# Shaping a minibinder against a MarR family regulator

A tyrosine on a target helix, able both to pack and to hydrogen bond, marks this site on a MarR family transcriptional regulator from Lactiplantibacillus. The binder is a 74-residue miniprotein.

Target sequence: MECENMTDIEATIALFHQVVRGEEVLVREKMANHVPTQQLMVLTYIATHPGIIQRNIVELIGRKAATVSVMLKNMEQQGLIIRQIPSDNSRNKNIFVTDDGQKLAETFKATRQRVHQEMLANLSADERQQLQQLVAKVKIPS

Starting binder: DDDDDDTRREIPFDIALVRRLRPLLRAGDPARAFRVALDDARRASGGGIPVSQISPERRDRFLQLLYLAITFSQ

The predicted pose of the binder on its target:
Amino acid sequence: MECENMTDIEATIALFHQVVRGEEVLVREKMANHVPTQQLMVLTYIATHPGIIQRNIVELIGRKAATVSVMLKNMEQQGLIIRQIPSDNSRNKNIFVTDDGQKLAETFKATRQRVHQEMLANLSADERQQLQQLVAKVKIPS
Amino acid sequence: DDDDDDTRREIPFDIALVRRLRPLLRAGDPARAFRVALDDARRASGGGIPVSQISPERRDRFLQLLYLAITFSQ
């Protein structure tokens, strides 16, 4: 049996990888910064929930507290967030975006929206819905 | 003001939603997974946020939560 040619299954999986990789690369290129996407996602949530505490972020993203602590320290060192001790205790710092952090979060949201519109520009609304229905049939076996 | 207080109440709801959403996303239908997780989170919170009347501003928030859940589901 000859296995030289890419099967329809392999071609389909390769297209999924190409689309996901292409979106990530294009967004990163248009953002023109070095902030990892995971930090941008957290930054955006902080921007809409000023005063959030680290434990909330740990629970929200499902990562170890030490990992989140390092992420927040990096974001603070980059000038994207500040952490303030509440006047009545010092147990939990309230986290806020800076002006730079707010601008970056807004740029990230706008950039991703523009990239997604460009990537899907050749599909009609009906074709996008058909694509959703087809992808919904794809399952990750246990 | 009052909007800030509502925002603080969202955090426990959002955590419950994302926790429920993560395992459902493995089923491959994000729209259905989001609806199921949203209904479950609403029931767990005692129905505090009506899900049948979602404003455009809240749709952006739910999309943010969906992307966040996908990003950290690895």

All structures and binding effects here are computed predictions, not measurements. Mutations are always in the binder, and each design is compared with the working design, the best so far.

## Design 1

Binder Gln64, in helix 3, hydrogen bonds to the target's Thr44 backbone and rests against its Tyr45. Would Gln64Ala disrupt binding?

Result: Yes, predicted binding is severely disrupted, with no reliable pose. Alanine is probably too short to reach either partner.

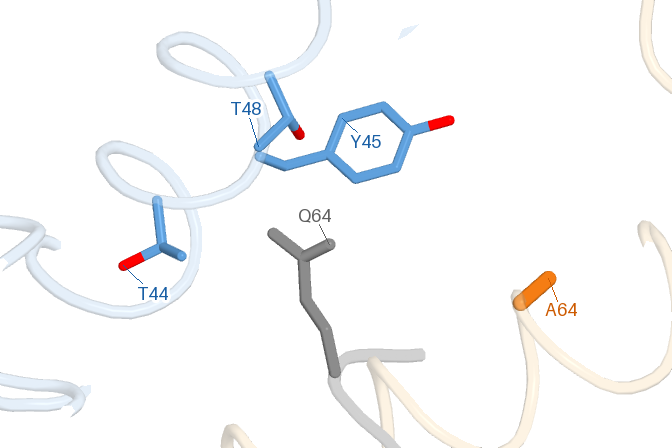
Gln64Ala overlaid on the earlier pose, old side chain gray and new orange, with target Thr44, Tyr45 and Thr48 in blue. These views use one predicted model apiece and draw its polar contacts as dashes; the text follows the consensus of the predictions, so the two can differ.

## Design 2

Consider Arg22Val/Arg26Tyr/Phe72Leu. In helix 1, Arg22 bonds to the backbone of target Leu60 and Ile61, and Arg26 grazes target Ile140. Phe72, in helix 3, nestles among target Gln38, Val42, Ile61, Arg63 and Met71. Does this raise, lower or preserve binding?

Result: Lowers it sharply in the model, leaving no dependable pose. Lost hydrogen bonds or aromatic packing could be responsible.

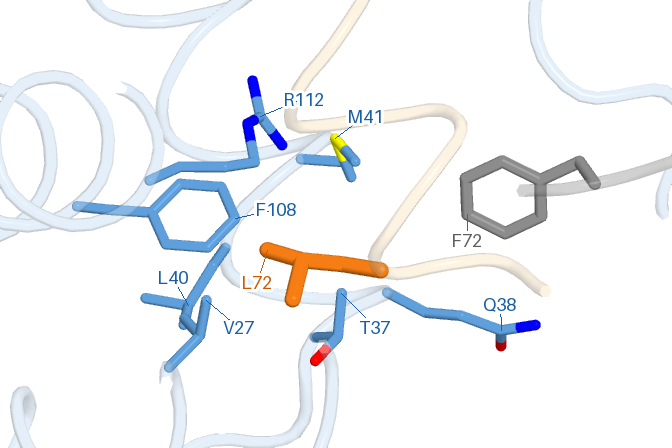
Phe72Leu overlaid on the earlier pose, near target Gln38, Leu40 and Met41.

## Design 3

Binder Ile15, in helix 1, lies against target Asn56, Glu59 and Leu60. Tighter or looser binding after Ile15Ala?

Result: Much looser, as predicted, with placement uncertain. Alanine likely leaves a hydrophobic gap.

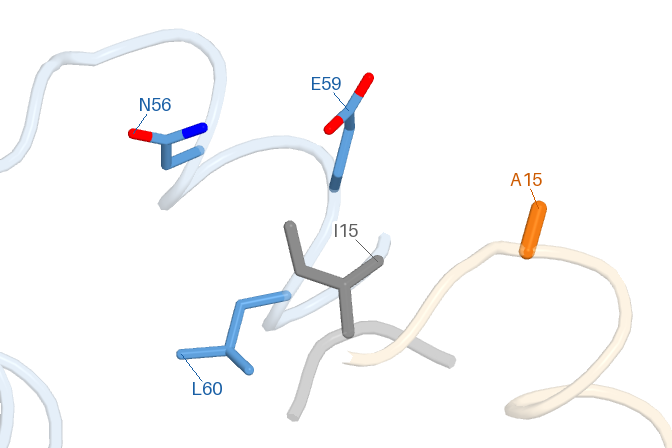
Ile15Ala overlaid on the earlier pose, near target Asn56, Glu59 and Leu60.

## Design 4

Binder Pro30, in helix 2, has no lasting target contact. Is Pro30Gly favourable or unfavourable for binding?

Result: Favourable in the prediction, and this becomes the working design. Glycine makes no steady contact either, but binder Ala31 and Asp60 gain packing against target Ala136 and Lys109, respectively. A freer backbone may let them settle.

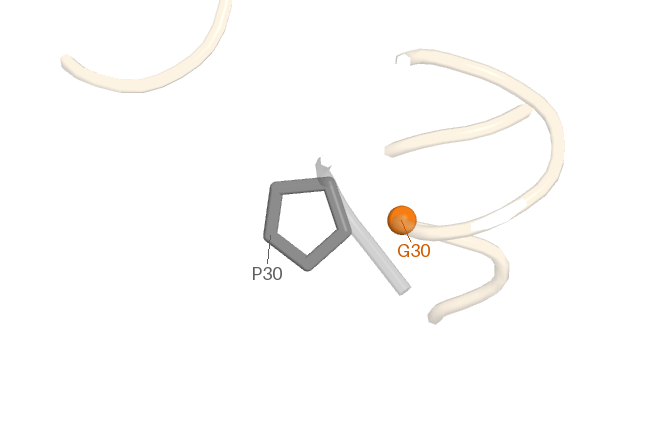
Pro30Gly, with the old binder overlaid on the new pose and no target residue close enough to draw.

## Design 5

Binder Thr7 brushes target Thr48, His49 and Pro50; Gln64 meets target Thr44 and Tyr45; Tyr67 leans on target Met41, Arg112 and His116. Would Thr7Ser/Gln64Met/Tyr67Phe disrupt binding?

Result: No, predicted binding looks undisturbed, and the working design stays. Ser7 bonds to the target's Thr48 backbone, Met64 covers target Thr44 and Tyr45, and Phe67 retains target Met41 and Arg112. Binder Glu10 loses its bond to target His49. Similar side-chain shapes may explain the tolerance.

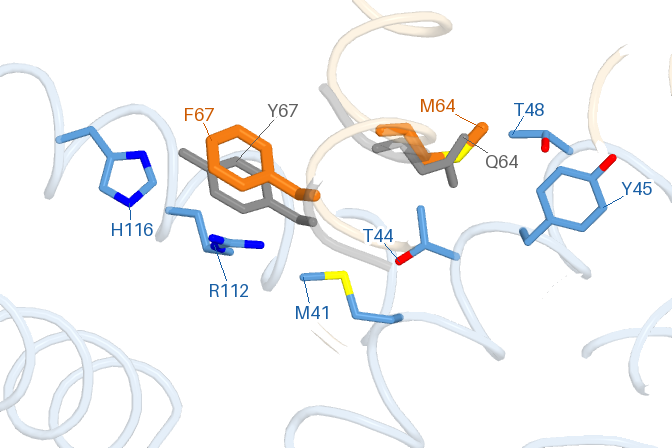
Gln64Met/Tyr67Phe beside target Met41, Thr44, Tyr45 and Arg112.

## Design 6

Consider Ile11Ala/Ile15Tyr/Arg22Asn, along helix 1. Ile11 touches target His49, Ile52 and Asn56, Ile15 covers the neighbouring patch, and Arg22 bonds to the target's Leu60 backbone. Does binding rise, fall or hold?

Result: Predicted binding falls steeply, without a trustworthy pose. Shrinking one isoleucine while enlarging the other may spoil the helix's fit.

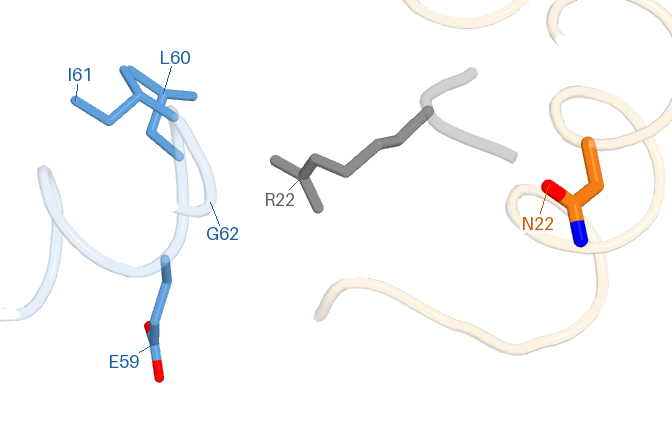
Arg22Asn overlaid on the earlier pose, near target Glu59, Leu60 and Ile61.

## Design 7

Binder Ile11 sits against target His49, Ile52 and Asn56, Thr71 meets target Gln38 and Met41, and terminal Gln74 skims target Arg63. Tighter or looser after Ile11Tyr/Thr71Ser/Gln74Tyr?

Result: Looser in the model. Tyr11 keeps the packing and bonds to the backbone of target His49 and Ile52, while Ser71 bonds to target Gln38. Binder Glu10 loses its bond to target His49. The added hydrogen bonds may not repay the cost of burying polar groups.

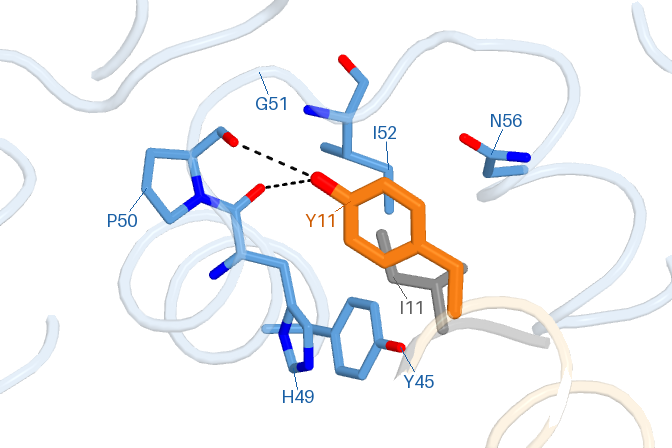
Ile11Tyr beside target His49, Ile52 and Asn56.

## Design 8

Binder Gln64 reaches the target's Thr44 backbone and Tyr45. Is Gln64Ile favourable or unfavourable?

Result: Strongly unfavourable by prediction, with no settled pose. Since methionine is tolerated in design 5 and alanine alone is not, this position seems to need a long, flexible side chain.

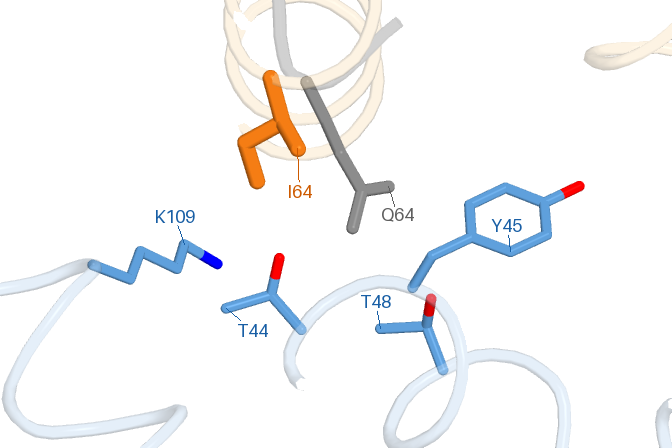
Gln64Ile overlaid on the earlier pose, near target Thr44, Tyr45 and Thr48.

## Design 9

Binder Glu10 bonds to target His49, Tyr67 contacts target Met41, Arg112 and His116, and Phe72 fills the pocket around target Val42. Would Glu10Lys/Tyr67Leu/Phe72Asn disrupt binding?

Result: Yes, modelled binding suffers badly, and placement is unreliable. Removing two aromatic rings is a plausible cause.

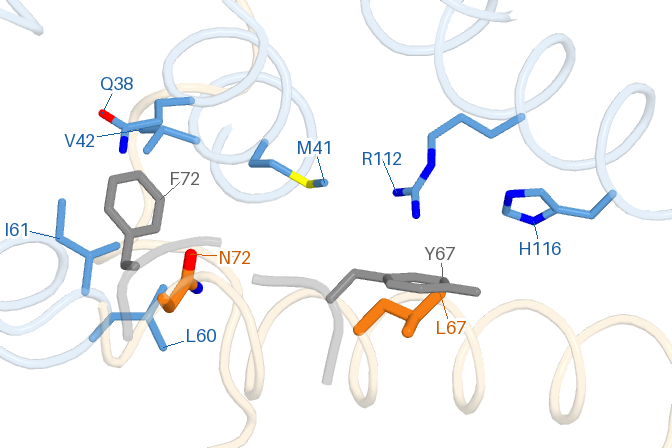
Tyr67Leu/Phe72Asn overlaid on the earlier pose, near target Met41, Val42, Ile61 and Arg112.

## Design 10

Consider Arg8Ser/Ile15Tyr/Ala31Trp. Arg8 bonds to the target's Pro50 backbone, Ile15 touches target Asn56, Glu59 and Leu60, and Ala31 meets target Ala136. Is binding raised, lowered or preserved?

Result: Greatly lowered in the prediction, with no convincing pose. Either new ring could crowd a snug contact.

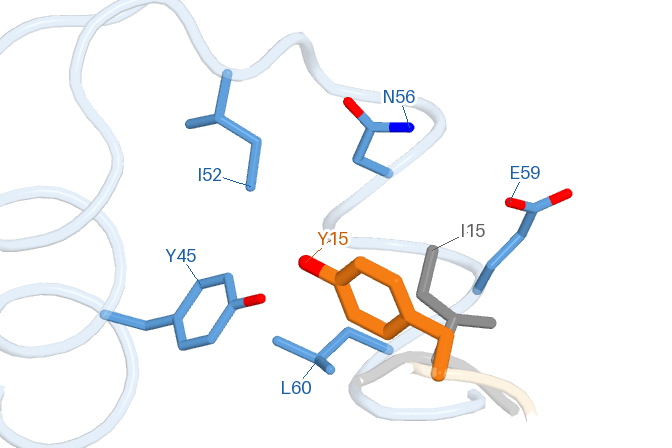
Ile15Tyr overlaid on the earlier pose, near target Asn56, Glu59 and Leu60.

## Design 11

Binder Asp14 hydrogen bonds to target Tyr45 and His49, Arg22 to the target's Leu60 backbone, and Phe72 occupies its pocket. Tighter or looser after Asp14Met/Arg22Gln/Phe72Thr?

Result: Far looser, as computed, without a reliable pose. Polar anchoring and hydrophobic packing may both suffer.

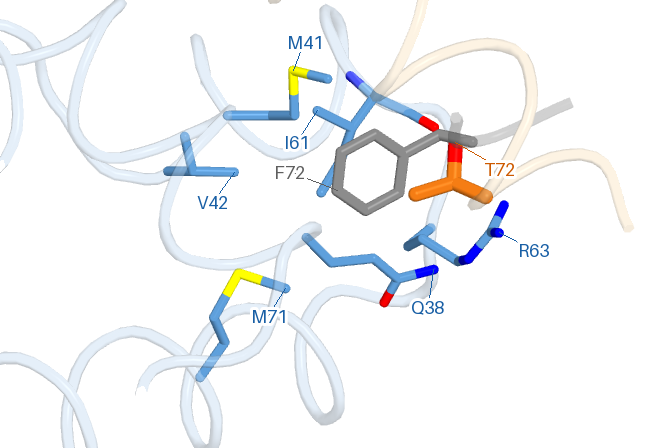
Phe72Thr overlaid on the earlier pose, near target Val42, Ile61 and Met71.

## Design 12

Binder Phe72 contacts target Gln38, Val42, Ile61, Arg63 and Met71. Is Phe72Asn alone favourable or unfavourable?

Result: Very unfavourable in the model, which finds no firm placement. Small, polar asparagine probably cannot fill this largely hydrophobic pocket, a loss that could suffice to explain design 9.

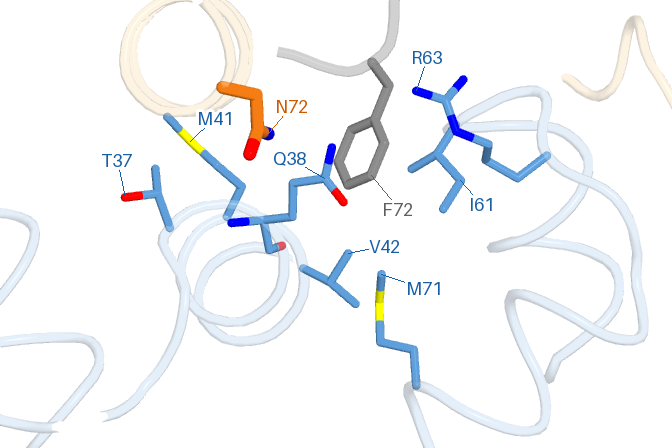
Phe72Asn overlaid on the earlier pose, near target Gln38, Val42 and Ile61.

## Design 13

Binder Ile15 rests on the patch around target Leu60, loop residue Gly28 grazes target Ile140, and Thr71 touches target Gln38 and Met41. Would Ile15Val/Gly28Arg/Thr71Tyr disrupt binding?

Result: Yes, heavily, by prediction, and the pose is uncertain. Reduced packing, a strained loop or crowding by tyrosine might each contribute.

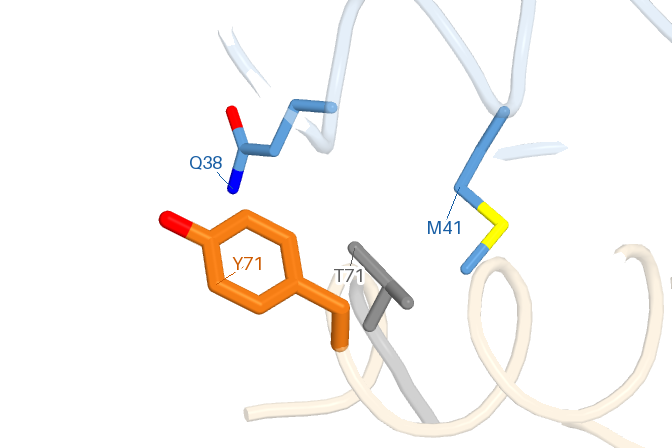
Thr71Tyr overlaid on the earlier pose, near target Gln38 and Met41.

## Design 14

Consider Asp3Pro/Phe34Tyr/Tyr67Asp. Asp3, in helix 1, and Phe34, in helix 2, lack steady target contacts; Tyr67 lies against target Met41, Arg112 and His116. Does this raise, lower or preserve binding?

Result: Raises it in the prediction, and all three mutations join the working design. Asp67 still touches target Met41 and forms a salt bridge with target Arg112. Tyr34 brushes target Gln132, while Pro3 has no steady partner.

Elsewhere, binder Arg19 gains a salt bridge with target Glu59, Leu68 trades target Ile61 for Met41, and Gln64 loses its bond to target Thr44. Charge pairing plausibly helps, though no mutation is tested alone.

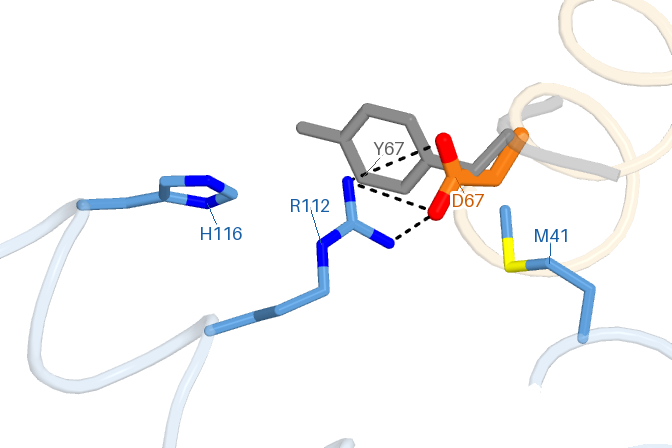
Tyr67Asp beside target Met41, Arg112 and His116.

## Design 15

Binder Thr7 touches target His49, Arg19 pairs with target Glu59, and Thr71 meets target Met41. Tighter or looser after Thr7Glu/Arg19Lys/Thr71Met?

Result: Neither, really, in the model, so the working design stays. Glu7 and Lys19 only skim the target, but the binder's new Met71 contacts target Gln38 and Met41. Binder Asp14 gains a bond to target His49, and Arg22 to the target's Glu59 backbone. These gains may offset the lost salt bridge.

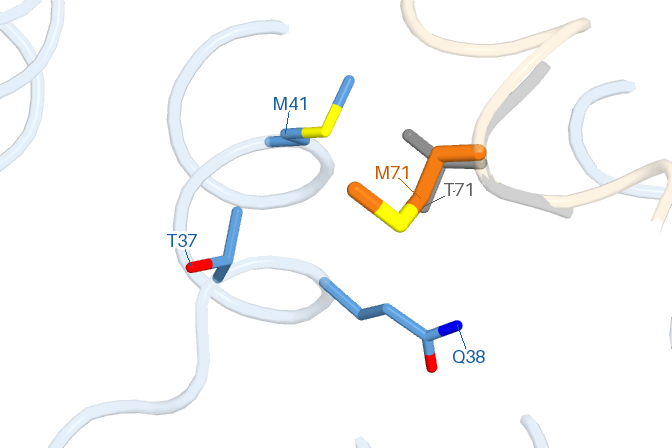
Thr71Met beside target Thr37, Gln38 and Met41.

## Design 16

Binder Ile11 contacts target His49, Ile52 and Asn56, Asp14 bonds to target Tyr45, and Val18 touches target Leu60. Is Ile11Glu/Asp14Ser/Val18Leu favourable or unfavourable?

Result: Highly unfavourable, as computed, with no dependable pose. Burying a charge at position 11 may be costly, though all three mutations reshape this face.

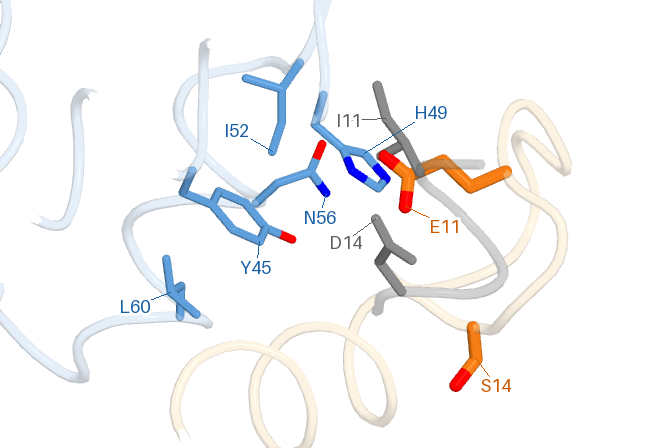
Ile11Glu/Asp14Ser overlaid on the earlier pose, near target Tyr45, His49 and Ile52.

## Design 17

Binder Glu10 hydrogen bonds to target His49. Would Glu10Arg disrupt binding?

Result: No, predicted binding is about the same, and the mutation is not kept. Arg10 has no steady partner, and binder Asp29 loses its salt bridge with target Lys139. Binder Asp14 picks up a bond to target His49, perhaps compensating.

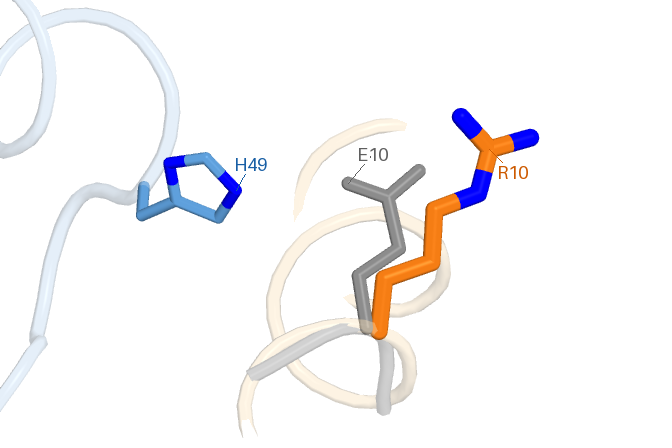
Glu10Arg beside target His49.

## Design 18

Consider Arg8Val/Gly28Thr/Gln64Trp. The old contacts are all light: Arg8 with target Pro50 and Gly51, Gly28 with target Lys139 and Ile140, and Gln64 with target Thr44, Tyr45 and Thr48. Does binding rise, fall or hold?

Result: Predicted binding falls sharply. Val8 has no steady contact, Thr28 bonds to the target's Ile140 backbone, and Trp64 presses on target Met41 and Thr44. Salt bridges to target Lys109 and Lys139 disappear, as does binder Leu68's packing against target Tyr45. Bulky tryptophan may shift helix 3.

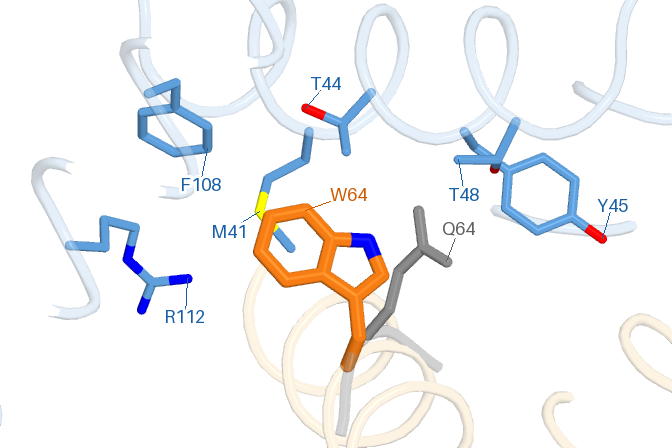
Gln64Trp beside target Met41, Thr44 and Tyr45.

## What this target wants

The best overall is design 14, carrying Asp3Pro/Pro30Gly/Phe34Tyr/Tyr67Asp. It is predicted to bind far better than the start, with a confidently modelled interface.

Final sequence: DDPDDDTRREIPFDIALVRRLRPLLRAGDGARAYRVALDDARRASGGGIPVSQISPERRDRFLQLLDLAITFSQ

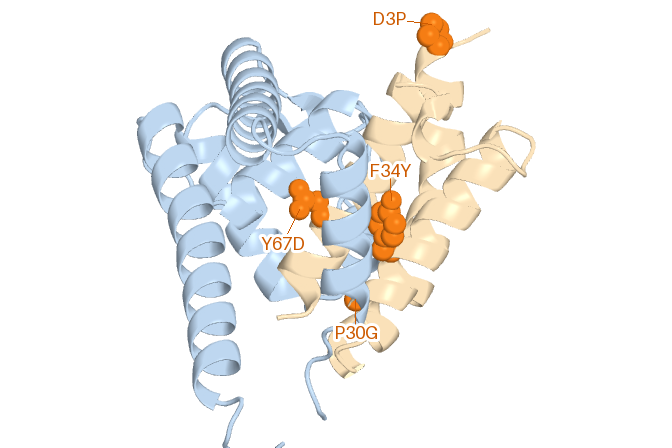
The final complex, target pale blue and binder pale orange, with side chains that differ from the start as orange spheres.

The predictions favour hydrophobic packing from binder helices 1 and 3. Single mutations give the clearest support to Phe72, in the pocket around target Val42, Ile61 and Met71, and to Ile15, against target Leu60. Binder Ile11, Val18, Leu68 and Thr71 extend this surface, while Asp14 hydrogen bonds to target Tyr45. Position 64 appears to suit a long, flexible side chain such as glutamine or methionine.

Around that core, the favoured design pairs charges: binder Asp67, Asp60, Asp29 and Arg19 with target Arg112, Lys109, Lys139 and Glu59, respectively. Glycine is preferred to proline at binder position 30, and positions 7, 10 and 19 tolerate some change.

The predictions argue against shrinking binder Phe72 or Ile15 and against short or beta-branched residues at 64. Combined mutations also caution, less conclusively, against replacing Arg22, charging position 11, or placing large rings at 11, 15, 64 or 71.